The target is a DUF3617 domain-containing protein from Phenylobacterium deserti.

Target sequence: MVVALAGCDLGRPSALSAQIAARQEVLDPPQLWRAEQLASGGIAVAAVHVCAAEVHRAAFLRPGVEVNGRPCATFGPAVDTPRLHQTRCQADGRDFQVRIDSSGDPATAFTTTLAIRPLDALSPPTVVTRRYTIIGPCPKGWPVGRQARTALPELG

Starting minibinder: MKFTLLEKYEKEDFNVYKAIRESDGKEVHLVVMKPFPFDLGFNPQYIVRIFDGDDIKDYAFEKPF

All structures and binding effects described here are computed predictions, not measurements.

## Candidate 1: E62V

The E62V variant is predicted to bind the target about as well as the starting design, which remains the reference. In a binder loop, Glu62 touches target Gly64 and hydrogen-bonds to the backbone of Val65. Valine gives up that bond but lies against target Gly64, Val65, Glu66 and Pro71, perhaps an even trade.

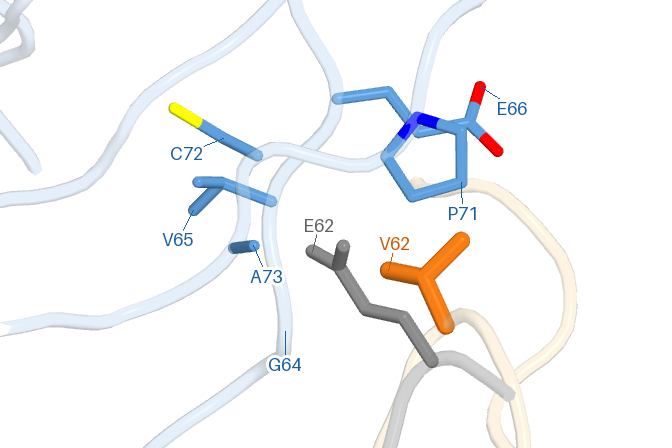
E62V beside target Gly64, Val65, Glu66 and Pro71, with the old side chain gray, the new one orange and target residues blue. The close-ups each come from a single predicted structure, whose polar contacts are dashed; the text goes by what most predictions agree on, which may be fewer bonds.

## Candidate 2: V31S

Predicted binding after V31S is reduced, and the edit is dropped. Val31, on the binder's third strand, rests against Gln24 of a target helix. Serine keeps that contact but offers less nonpolar surface, which may explain the decline. Binder Arg49 also loses its salt bridge to target Asp28.

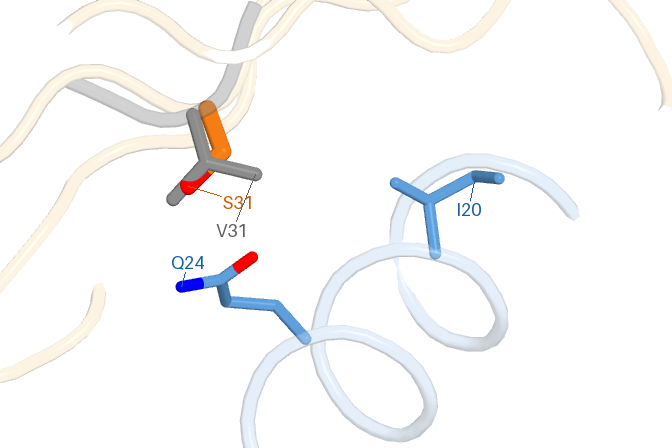
V31S near target Ile20 and Gln24.

## Candidate 3: K8Y + D58L

The model suggests that K8Y + D58L leaves affinity lower than before. Lys8, on the binder's first strand, touches target Leu10, whereas tyrosine finds no lasting partner. On the fifth strand, leucine meets target Val55 just as aspartate does. The two effects cannot be separated, and neither edit is kept.

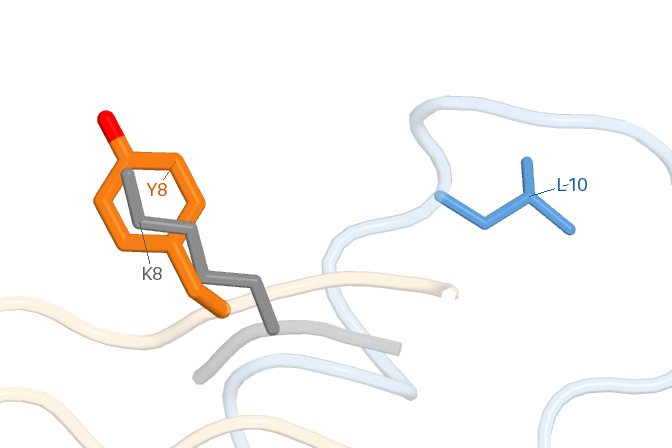
K8Y near target Leu10.

## Candidate 4: M33Y

The M33Y variant is predicted to bind better and becomes the reference. Met33, on the binder's third strand, reaches only target Val55. Tyrosine keeps that contact, extends to target Ala53, His56 and Val144, and hydrogen-bonds to Gln24. A broad ring with a polar tip seems to suit this mixed surface. Binder Asp13 also gains a hydrogen bond to the backbone of target Val144.

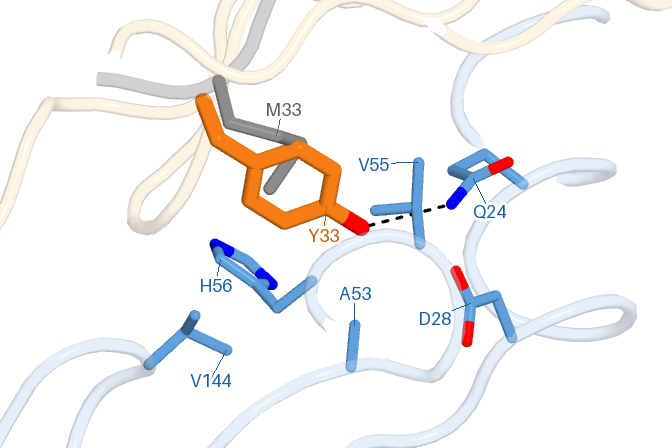
M33Y among target Gln24, Ala53, Val55, His56 and Val144.

## Candidate 5: V16Q

Computed binding after V16Q is greatly reduced, so valine stays. On the binder's second strand, Val16 sits against Ser17, Ile20 and Ala21 of a target helix. Glutamine hydrogen-bonds to target Ser17 but loses Ala21, the binder shifts, and binder Glu7 loses hydrogen bonds to target Ser14 and Ser17. A long polar side chain probably fits poorly in this close packing.

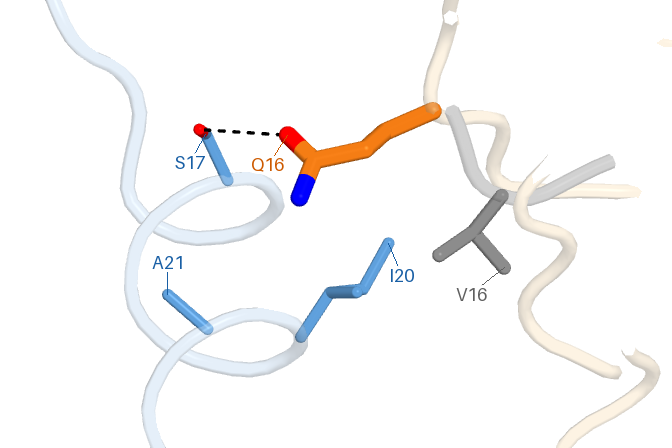
V16Q against target Ser17, Ile20 and Ala21.

## Candidate 6: Y33M + F36P

The model suggests that Y33M + F36P leaves affinity far lower, and both edits are discarded. They remove the binder's Tyr33 ring and the loop residue Phe36, which contacts target Val50, His56 and Gly145. No reliable bound arrangement emerges, so new contacts cannot be read. Since the starting design docks with Met33, suspicion falls on proline, which is smaller than phenylalanine and constrains the backbone.

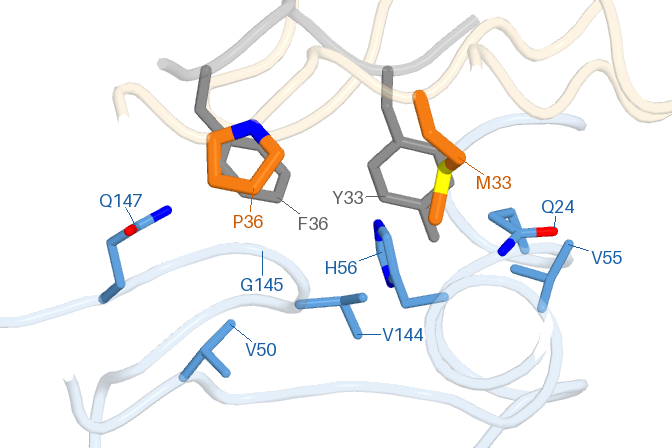
Y33M + F36P, with target Gln24, Val50, Val55, His56, Val144 and Gly145.

## Candidate 7: D13Y

The D13Y variant is expected to bind worse and is set aside. In a binder loop, Asp13 hydrogen-bonds to the backbone of target Val144. Tyrosine touches target Pro143 and Val144 but lacks that bond, and the added surface apparently fails to compensate.

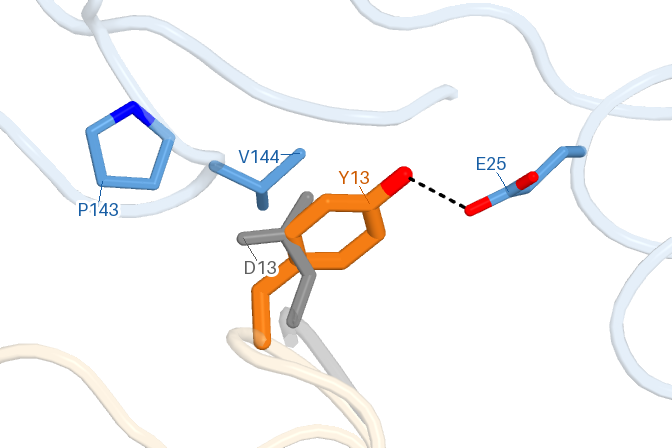
D13Y beside target Pro143 and Val144.

## Candidate 8: Y9L + P37K

Predicted binding after Y9L + P37K is essentially unchanged, and the reference stands. On the binder's first strand, Tyr9 covers target Ser17, Ala18 and Ala21, while leucine touches Pro13 and Ala18. At binder loop position 37, lysine preserves proline's hydrogen bond to target Gln147. That bond uses the binder's backbone, which may explain the tolerance.

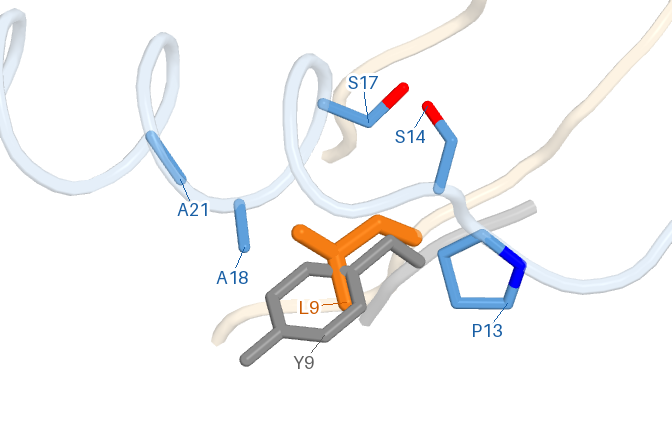
Y9L near target Pro13, Ser17, Ala18 and Ala21.

## Candidate 9: I47V + R49F

The model suggests that I47V + R49F lowers affinity, so neither fourth-strand edit is retained. Binder Arg49 hydrogen-bonds to target Gln24 and forms salt bridges with Asp28 and Glu54. Phenylalanine cannot do either and instead lies against target Val55 and His56. Shortening binder Ile47 exchanges target Val55 for Ala59, and the binder shifts. The lost charge pairing is a plausible cause, though it is not tested alone.

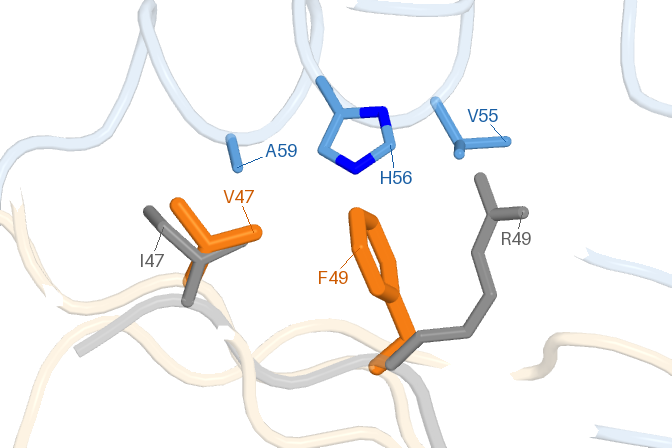
I47V + R49F near target Val55, His56 and Ala59, with the old binder laid onto the new pose.

## Candidate 10: D58E + E62D

The D58E + E62D variant is predicted to bind worse and is not kept. Binder Asp58 sits near the like-charged target Glu54. Glutamate avoids that approach and still touches target Val55. Binder Glu62 only grazes target Gly64 and Thr74 here, and the shorter aspartate has no stable contact. These small differences do not clearly explain the result.

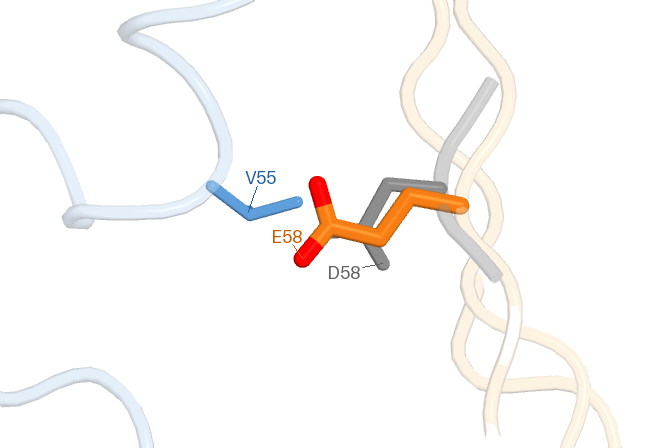
D58E beside target Val55.

## Candidate 11: L40D + D58E

Modelled binding after L40D + D58E is sharply reduced, and the reference is unchanged. Leu40, in a binder loop, nestles against target Ala35, Ala46 and Val48, and its backbone bonds to Arg130. Aspartate trades all this for a salt bridge with target Arg130, while binder Pro37 and Asp39 lose their backbone bonds to target Gln147. Binder Glu58 again touches target Val55. Placing a charge on a nonpolar patch is the likelier problem, although the edits come together.

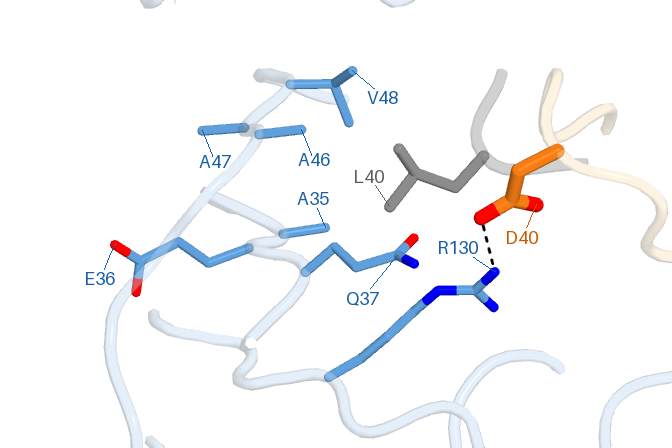
L40D among target Ala35, Ala46, Val48 and Arg130.

## Candidate 12: I47A + D54N

The model suggests that I47A + D54N leaves affinity far higher, and this candidate becomes the reference, with Tyr33 retained. Alanine on the binder's fourth strand still meets target Val55 and His56, as isoleucine does. In a binder loop, Asp54 brushes target Arg23, while asparagine has no persistent partner. Elsewhere, binder Phe38 and the Gly41 backbone newly engage target Arg130.

Less bulk at position 47 might let the binder settle better. However, the local contacts do not explain so large a gain, and neither edit can take the credit alone.

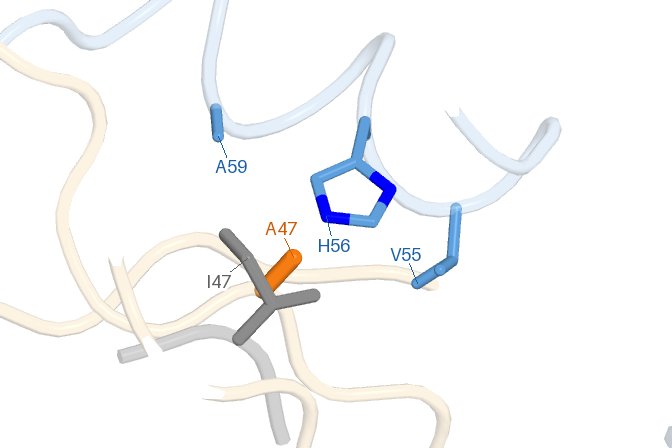
I47A facing target Val55, His56 and Ala59.

## Candidate 13: L40V + E62F

The L40V + E62F variant is predicted to bind far worse and is dropped. Binder Leu40 contacts target Ala35, Val48 and Arg130, whereas the shorter valine only skims Gln37, Val48 and Arg130. In this reference, binder Glu62 hydrogen-bonds to target Thr74. Phenylalanine instead lies along target Gly64, Val65, Glu66 and Pro71. Both the looser packing and the lost hydrogen bonding could contribute.

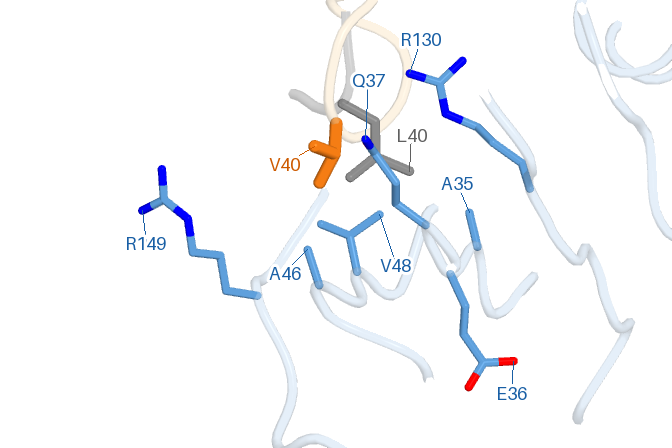
L40V near target Ala35, Gln37, Val48 and Arg130.

## Candidate 14: D39E + D58V

Predicted binding after D39E + D58V is much reduced, so both aspartates stay. At binder loop position 39, glutamate keeps the backbone bonds to target Gln147 and Arg149 and adds contact with Val48. At binder position 58, valine still touches target Val55. Farther away, binder Glu7 loses its bond to target Ser17 and binder Phe51 leaves target Arg23. The edited residues' own contacts do not account for the drop.

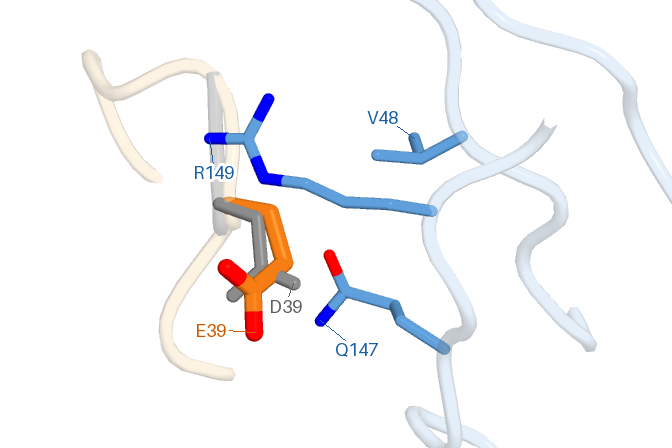
D39E beside target Val48, Gln147 and Arg149.

## Candidate 15: V31H

The model suggests that V31H leaves affinity far lower, and the edit is rejected. Binder Val31 touches target Gln24, but with histidine the binder cannot be placed with confidence. The ring may be too bulky. Together with the serine result, this suggests a preference for a compact nonpolar side chain.

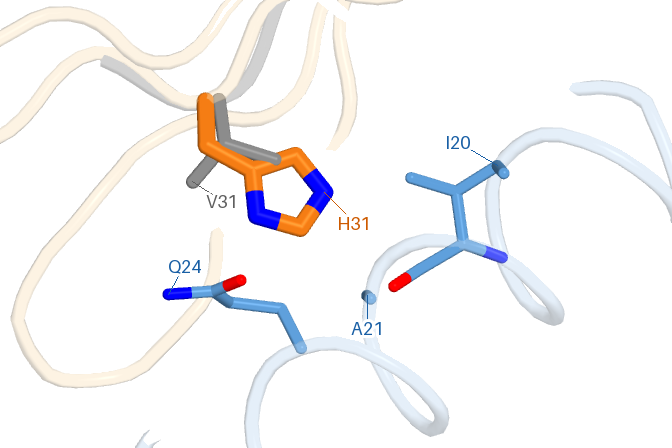
V31H near target Ile20, Ala21 and Gln24, with the variant laid onto the earlier design's pose.

## Candidate 16: Y33H

The Y33H variant is expected to bind worse, so tyrosine remains. On the binder's third strand, histidine keeps target Val55 and His56 but loses Ala53, Val144 and the hydrogen bond to Gln24. Like methionine, it seems unable to span the site as tyrosine does.

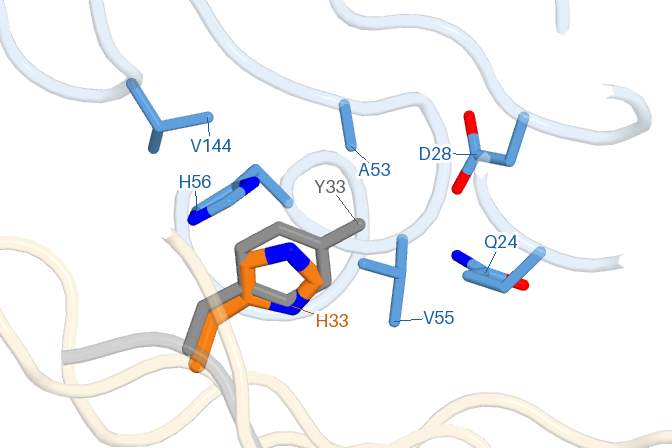
Y33H among target Gln24, Ala53, Val55, His56 and Val144.

## Candidate 17: F42L + Y59T

Computed binding after F42L + Y59T is greatly reduced, and neither edit is carried forward. Phe42, in a binder loop, spreads across target Val65, Glu66, Leu114, Ile116 and Val128. Leucine reaches only Leu114 and Val128. On the binder's fifth strand, both tyrosine and threonine at position 59 merely graze target Ala58. Poorer coverage of the nonpolar patch is a reasonable explanation, but Y59T could also disturb the binder's fold.

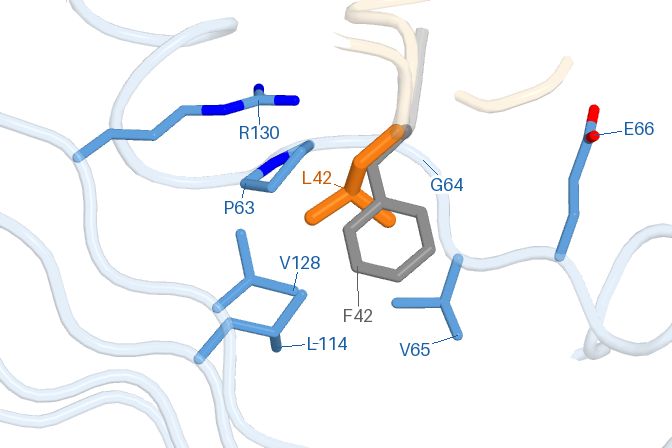
F42L near target Val65, Glu66, Leu114 and Val128.

## What the predictions favor

The best design overall is candidate 12, which carries M33Y + I47A + D54N. It has a confidently modelled interface and is predicted to bind far better than the starting design.

Final sequence: MKFTLLEKYEKEDFNVYKAIRESDGKEVHLVVYKPFPFDLGFNPQYAVRIFDGNDIKDYAFEKPF

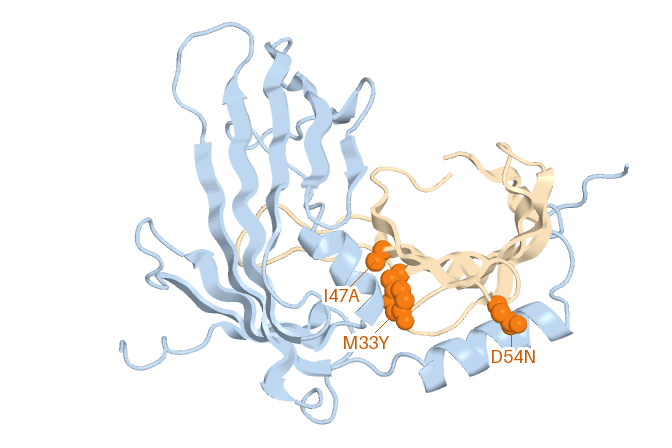
The whole final complex, with the target pale blue, the binder pale orange and side chains that differ from the start as orange spheres.

Against the target helix running from Ser17 to Gln24, the predictions favor compact nonpolar residues at binder positions 16 and 31. They favor tyrosine at binder position 33, long enough to link target Gln24 with the surface around Val55 and Val144, and aspartate over tyrosine at position 13. Binder Ala47 is favored together with Asn54, although their separate roles are unknown.

Evidence from paired edits is less direct. It supports keeping the binder loop's large hydrophobic residues: Phe36 by target Val50, Leu40 by Ala35 and Val48, and Phe42 by Leu114, Ile116 and Val128. That loop's backbone also bonds to target Arg130, Gln147 and Arg149. Binder Arg49 supplies a positive charge suited to target Asp28 and Glu54, while binder positions 9 and 37 appear more tolerant.

The predictions argue against shrinking those hydrophobic residues, putting proline at binder position 36 or a charge at 40, and placing polar side chains at 16 or 31. A new hydrogen bond or salt bridge appears to be a poor trade when it displaces good packing.